# Side-chain choices in a minibinder against a RidA family protein

Target, a RidA family protein from Bacteroidota: MSKQIINTAHAAKPIGPYNHSVRYGNLLFTSGQIALDLNGKLIQDSIEDETHQVFKNLKAILREAGLDFNNVIKVSIFLKHMSDFEVVNSVYGKYFKSDTAPARETVQVAKLPKDVNIEISLIAGLD

Starting minibinder, 71 residues: GPSVDERWEMGREYVKFLQKVLKEIYAARNGLDPDDEDLLTYDELFDFYDELPDEERAEIKAEFLAEYRAR

The site combined a target patch around R23, G25, N26, L67 and L126 with a helical stretch from K56 to A65. On binder helix 1, W8 lay against the patch, V4 touched target N26, D5 formed a salt bridge with target R23, R7 rested on target L126, and V15 met target R63. On binder helix 2, Y42, D43 and F46 contacted target H10, K56 and R63, respectively, while D50 paired with target K59 and R63.

All structures and binding effects here were computational calls from a prediction model, not measurements.

## 1. G11P/V15R

G11P/V15R was predicted to render the starting binder less potent at binding the target, and was dropped. Binder G11 had grazed target G66, and binder V15 had leaned on target R63. The variant could not be placed reliably, so its contacts were unknown. Proline may have distorted helix 1, or target R63 may have repelled the new arginine.

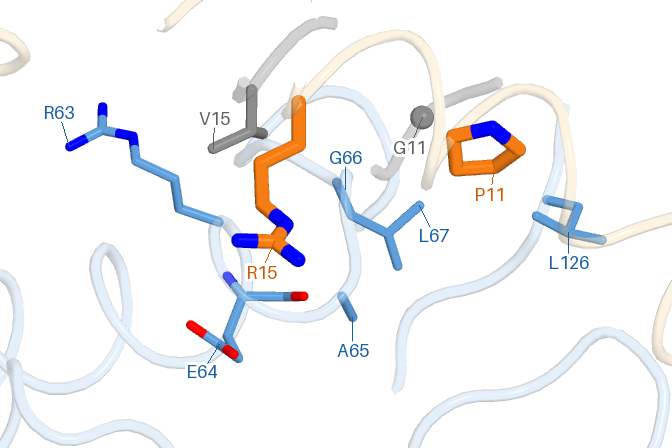
G11P/V15R near target R63, E64, G66 and L67, with old side chains in gray, new ones in orange and target residues in blue. Only one of the repeated predictions is pictured each time, with dashes for its possible hydrogen bonds; some don't hold up in repeat predictions, and the text doesn't count them.

## 2. W8F

W8F seemed to enhance predicted affinity greatly over the start, and this variant became the current lead. Binder F8 kept the contacts with target R23, N26, L67 and L126, giving up target L27 and a hydrogen bond to the target G25 backbone. Binder R12 also settled against target A65. The smaller ring probably let helix 1 seat better, outweighing the lost bond.

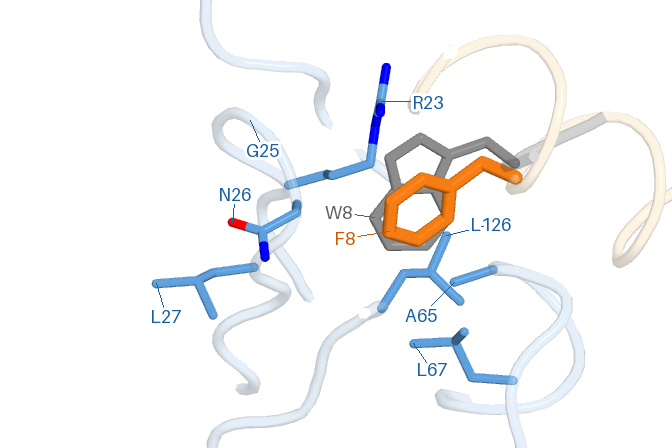
W8F among target R23, G25, N26, L27, L67 and L126.

## 3. G11R/F46W

Relative to the current lead, G11R/F46W made the modelled interaction stronger, and both substitutions were carried forward. Where glycine had offered almost nothing, binder R11 hydrogen-bonded to the target G66 backbone and lay along target G66, L67 and L126. Arginine suits such a surface, with a nonpolar stem for packing and a tip that donates hydrogen bonds. Binder W46 stayed on target R63.

Binder V4 gained contact with target G25, and binder R12 a salt bridge with target E64. Binder R7 traded a backbone hydrogen bond with target D127 for a salt bridge. Neither substitution was tested alone, so the credit could not be divided.

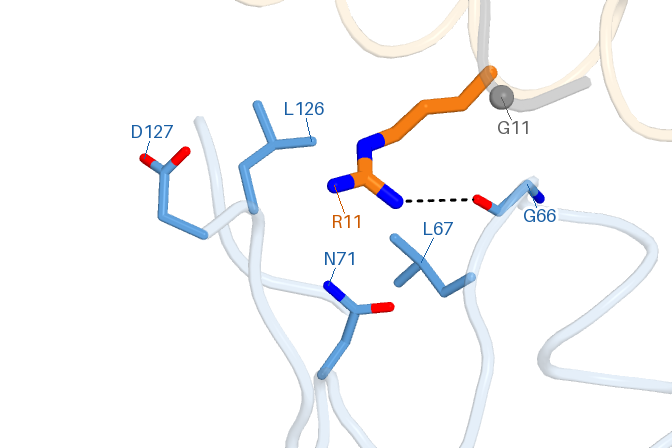
G11R beside target G66, L67, L126 and D127.

## 4. F8W/Y42F/W46F/D50E

Owing to F8W/Y42F/W46F/D50E, the complex was predicted to weaken sharply, and the current lead stood. Binder W8 regained its bond to target G25, but binder R12 lost its hold on target E64 and A65. On helix 2, binder F42 exchanged target A60 for R63, and binder E50 lost target K59. New salt bridges from binder D43 and D47 to target R63 did not compensate. Variant 2 made tryptophan at position 8 a likely contributor.

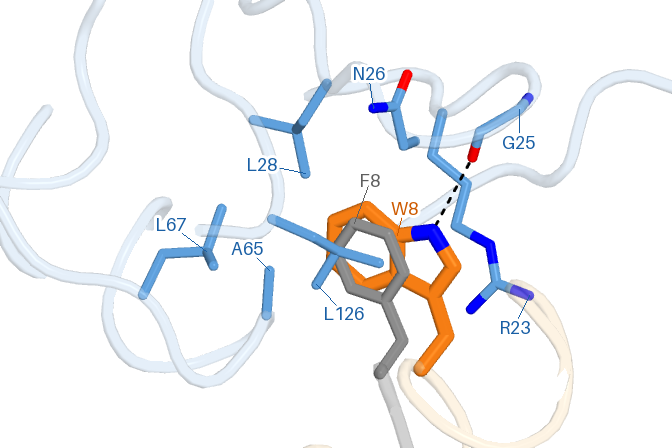
F8W among target R23, G25, N26, L28, L67 and L126.

## 5. F8W/E24K/Y42F/W46F

Following F8W/E24K/Y42F/W46F, the complex showed severely impaired predicted binding, and the variant was discarded. Binder position 24 had no lasting contact before or after, and binder F42 and F46 kept their predecessors' partners. Again binder W8 bonded to target G25 while binder R12 let go of target E64 and A65, suggesting that the larger ring interfered with its neighbor one helical turn away.

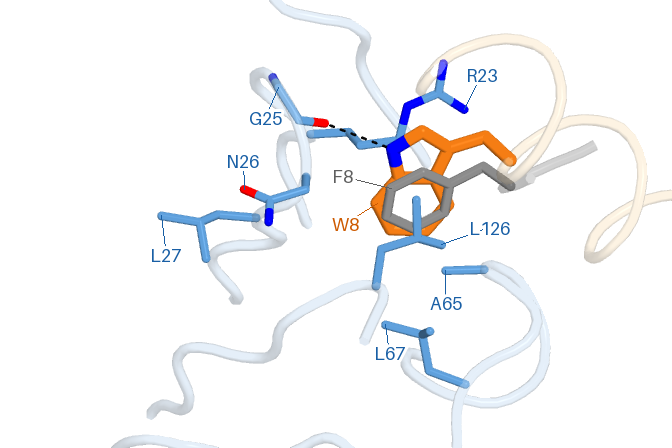
F8W with target G25, N26, A65, L67 and L126.

## 6. Y49H

Y49H rendered the binder neither more nor less potent in the prediction, and was not kept. Both rings only brushed target R63 from binder helix 2, so there was probably little to gain or lose.

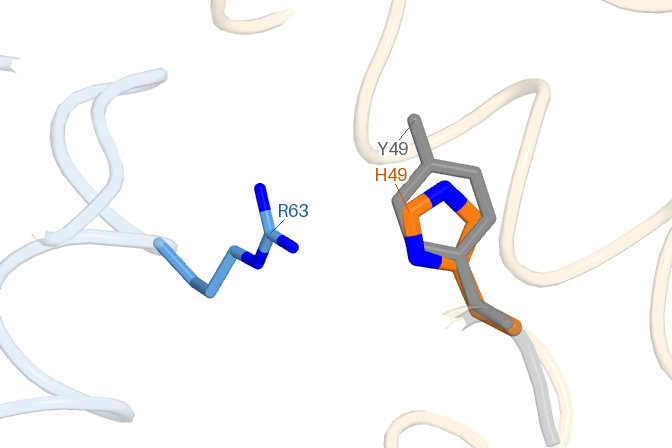
Y49H beside target R63.

## 7. V4D/D5Q/F8R/W46Y

V4D/D5Q/F8R/W46Y seemed to diminish computed affinity greatly, leaving the current lead in place. No trustworthy binding arrangement emerged. Binder V4 and F8, which had packed against the patch around target N26, both became charged, and binder position 5 lost the charge that had paired with target R23. Arginine at position 8 plausibly suited neither target R23 nor the nearby leucines, although its effect was not isolated.

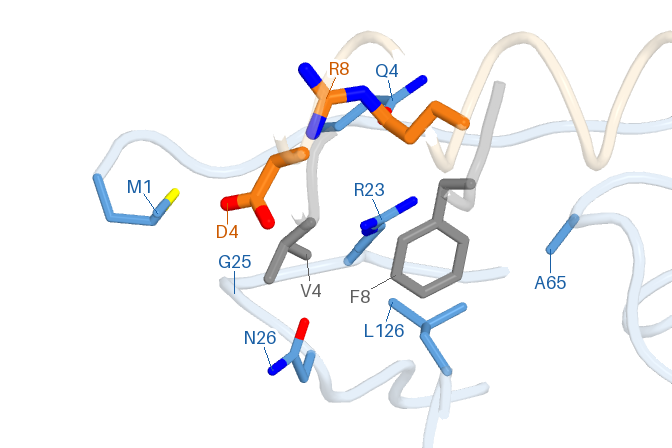
F8R and V4D near target R23, G25, N26 and L126.

## 8. Y42D

Relative to the current lead, Y42D made the predicted interaction much weaker, and was rejected. Binder Y42 had spanned target H10 and A60 from helix 2, whereas aspartate reached only H10. A new salt bridge between binder D43 and target K56 did not make up the difference. This single substitution suggested that a short, charged side chain could not replace the ring's broad packing surface.

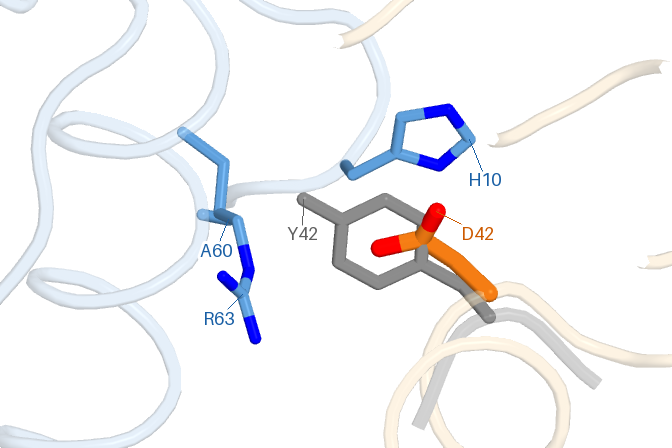
Y42D with target H10, A60 and R63.

## 9. D5T/R7F/R11M/R12K

Owing to D5T/R7F/R11M/R12K, the modelled complex weakened drastically, and none of these was retained. The binder had no dependable position on the target. In the current lead, these helix 1 residues had made salt bridges or hydrogen bonds with target R23, D127, G66 and E64, respectively. Replacing them together may have removed the polar contacts that oriented the helix.

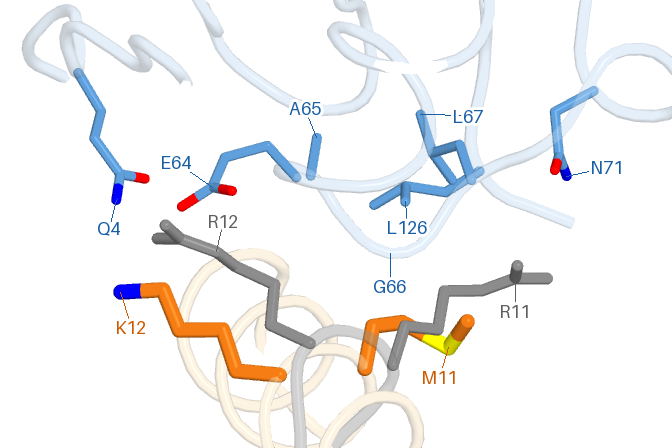
R11M and R12K near target E64, A65, G66, L67 and L126.

## 10. R7Q/F8W/Y49H/A62R

Following R7Q/F8W/Y49H/A62R, the complex showed impaired binding in the model, so the current lead remained. Binder Q7 still touched target L126 but lacked the salt bridge to target D127, while binder H49 and R62 made little or no contact. Binder W8 bonded to target G25 and pressed on target A65. Meanwhile, binder D5 parted from target R23, and binder R12 from target E64. That last loss echoed the earlier F8W variants.

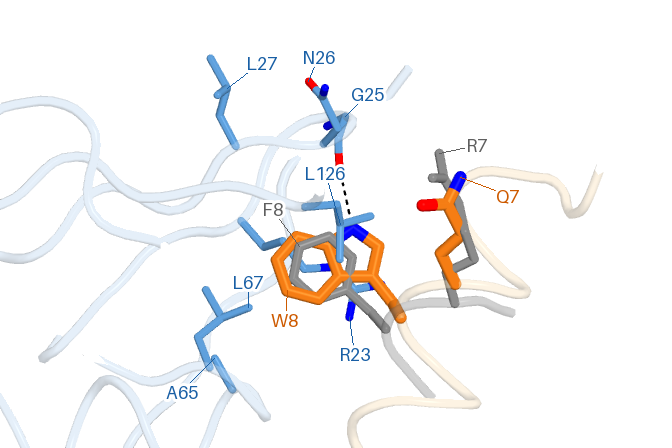
F8W and R7Q among target R23, G25, A65, L67 and L126.

## 11. Y26F

Y26F left the binder's predicted potency about the same, and was not adopted here. Neither ring at this position on binder helix 1 made sustained contact with the target, which probably explained why the hydroxyl was dispensable.

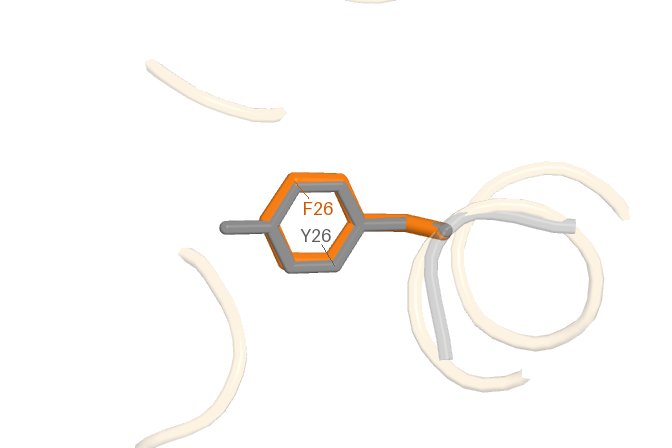
Y26F, with no target residue close enough to be drawn.

## 12. V4I

V4I seemed to leave computed affinity intact, and the current lead kept valine. Binder I4 preserved the contacts with target G25 and N26 and also reached target L126. This extra packing near the start of helix 1 brought no evident benefit.

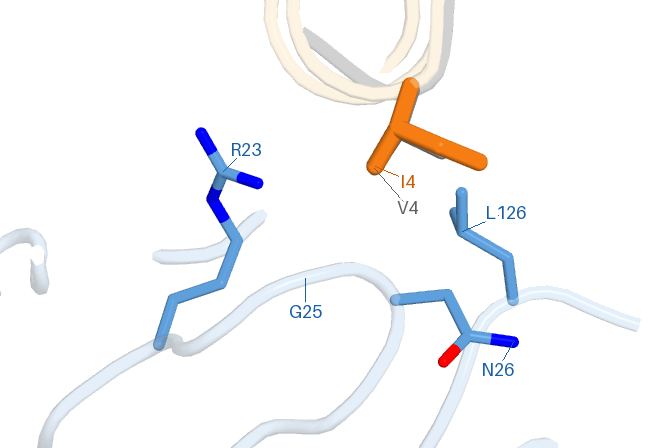
V4I beside target R23, G25, N26 and L126.

## 13. F8H/Y42R

Relative to the current lead, F8H/Y42R made the computed interaction far weaker, and was set aside. The variant's placement was too uncertain for contacts to be read. Binder F8 had covered the patch around target L67 and L126, and binder Y42 had rested on target H10 and A60. More polar replacements may have loosened both helices, though their separate effects were unknown.

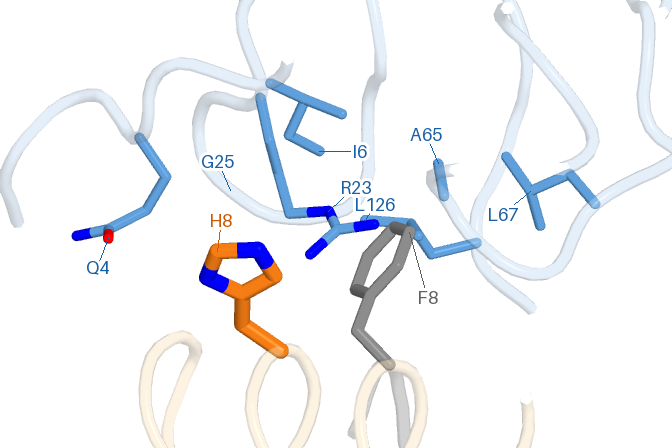
F8H near target R23, G25, A65, L67 and L126.

## 14. D50E

With D50E, the complex was predicted to hold about as well as before, and the current lead was unchanged. Binder E50 kept the salt bridges to target K59 and R63. These long, flexible partners apparently accommodated either length of acid.

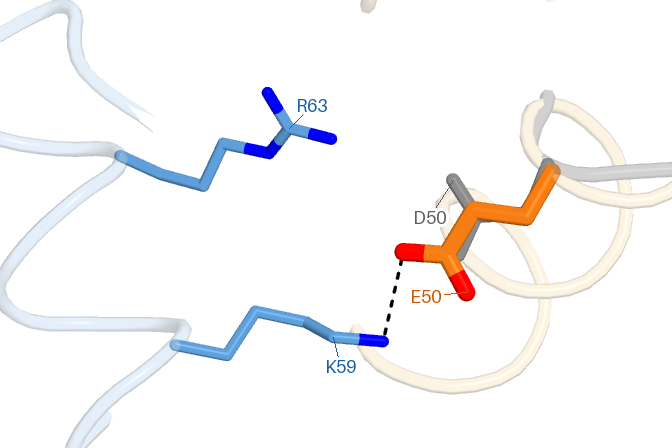
D50E with target K59 and R63.

## 15. A62E

Following A62E, the complex showed essentially unchanged predicted binding, and alanine was retained. This position on binder helix 3 did not engage the target in either form, so the added charge presumably had no partner there.

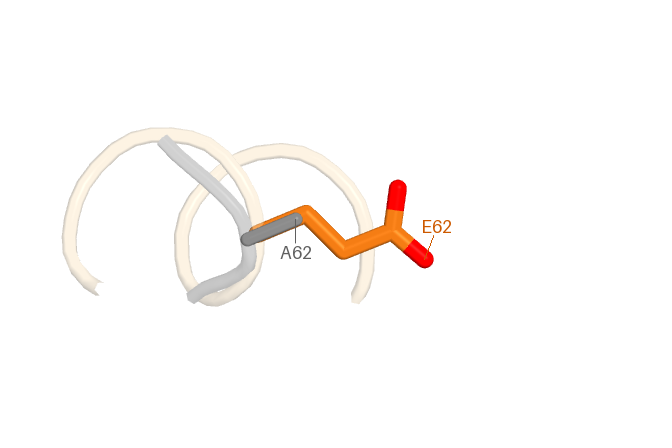
A62E, with no target residue near enough to appear.

## 16. D43L

D43L was predicted to render the binder less potent, and was not carried forward. On helix 2, binder D43 had only skimmed target K56, whereas leucine packed against target K56, K59 and A60. Binder Y42 also reached target R63, and binder D47 paired with target K59. These added contacts did not explain the decline, though removing an acid near the target's lysines may have cost some attraction.

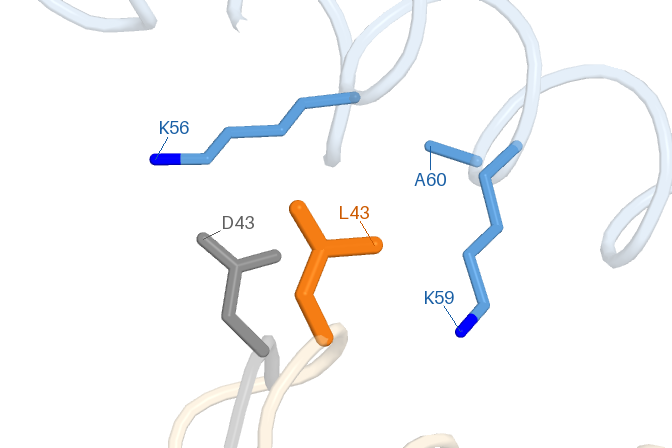
D43L beside target K56, K59 and A60.

## 17. F8W/Q19L/L32G/Y68W

F8W/Q19L/L32G/Y68W seemed to diminish modelled affinity steeply, and the current lead stood. Binder positions 19, 32 and 68, in helix 1, a loop and helix 3, stayed out of regular contact with the target. Binder W8 once more bonded to target G25 as binder R12 lost target E64 and A65. This pointed toward F8W, without excluding effects of the others on the binder's fold.

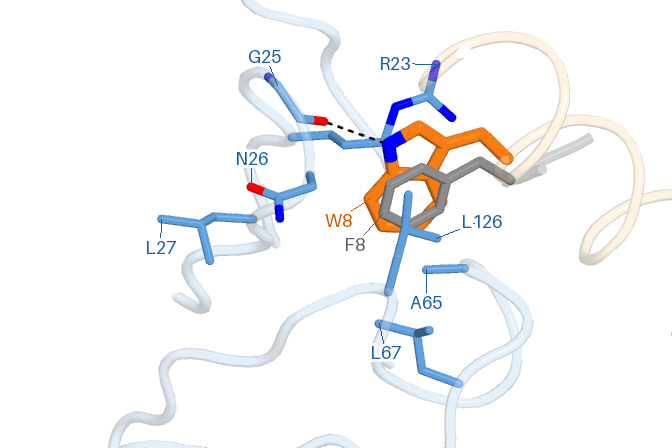
F8W among target R23, G25, N26, A65, L67 and L126.

## 18. R7Q/Q19L/Y26F/D50E

Relative to the current lead, R7Q/Q19L/Y26F/D50E made the predicted interaction stronger, and all four substitutions were kept. Binder Q7 stayed on target L126, while the salt bridge to target D127 passed from binder position 7 to R11. Binder E50 paired with target K59 but no longer R63, and binder L19 and F26 made no lasting contact.

Y26F and D50E had each been neutral alone, whereas R7Q and Q19L had appeared only alongside F8W. Removing binder R7 may have freed target D127 for binder R11, but no single substitution could be credited.

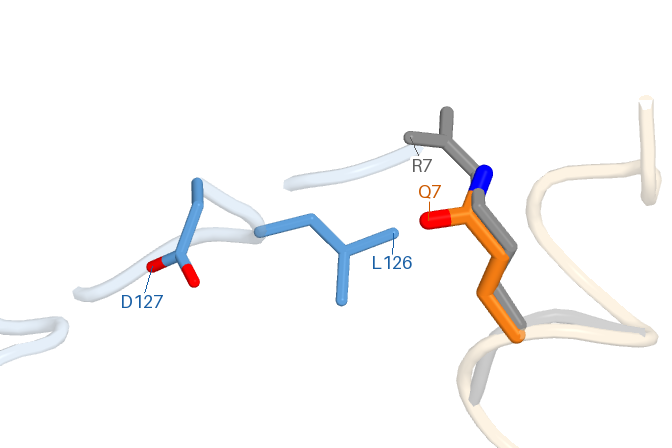
R7Q beside target L126 and D127.

## What the target wanted from a binder

The best design was variant 18, which carried R7Q/W8F/G11R/Q19L/Y26F/F46W/D50E. It was predicted to bind far better than the start, with a confidently modelled interface.

Final sequence: GPSVDEQFEMRREYVKFLLKVLKEIFAARNGLDPDDEDLLTYDELWDFYEELPDEERAEIKAEFLAEYRAR

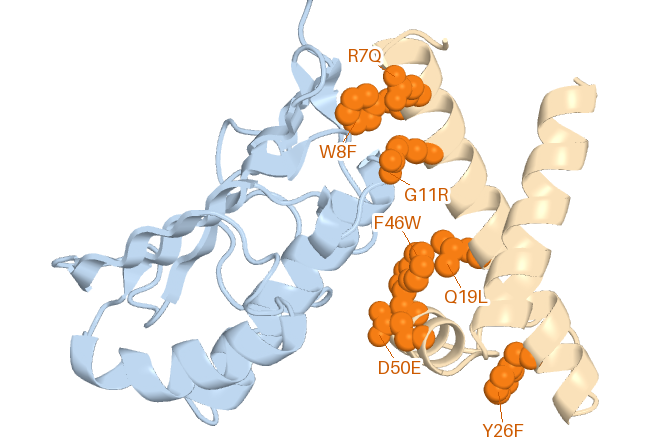
The whole final complex, with the target in pale blue, the binder in pale orange and side chains that differ from the start as orange spheres.

On binder helix 1, the predictions most clearly favored phenylalanine at position 8, against target R23, N26, L67 and L126. The favored design also placed arginine at 11, across target G66, L67, L126 and D127, and at 12, against target E64 and A65, though neither was tested alone. Valine or isoleucine served at binder position 4, with an acid at 5 facing target R23 and glutamine at 7 on target L126.

On binder helix 2, the predictions favored tyrosine over aspartate at 42, against target H10 and A60, and aspartate over leucine at 43. Tryptophan at 46 covered target K59 and R63, although its own contribution was not isolated, and either acid at 50 could pair with target K59.

The predictions argued against tryptophan at binder position 8, despite its extra hydrogen bond. Variants with polar or charged residues there, with G11P/V15R, or with several polar contacts of helix 1 replaced at once also fared poorly, although those changes came only in combination.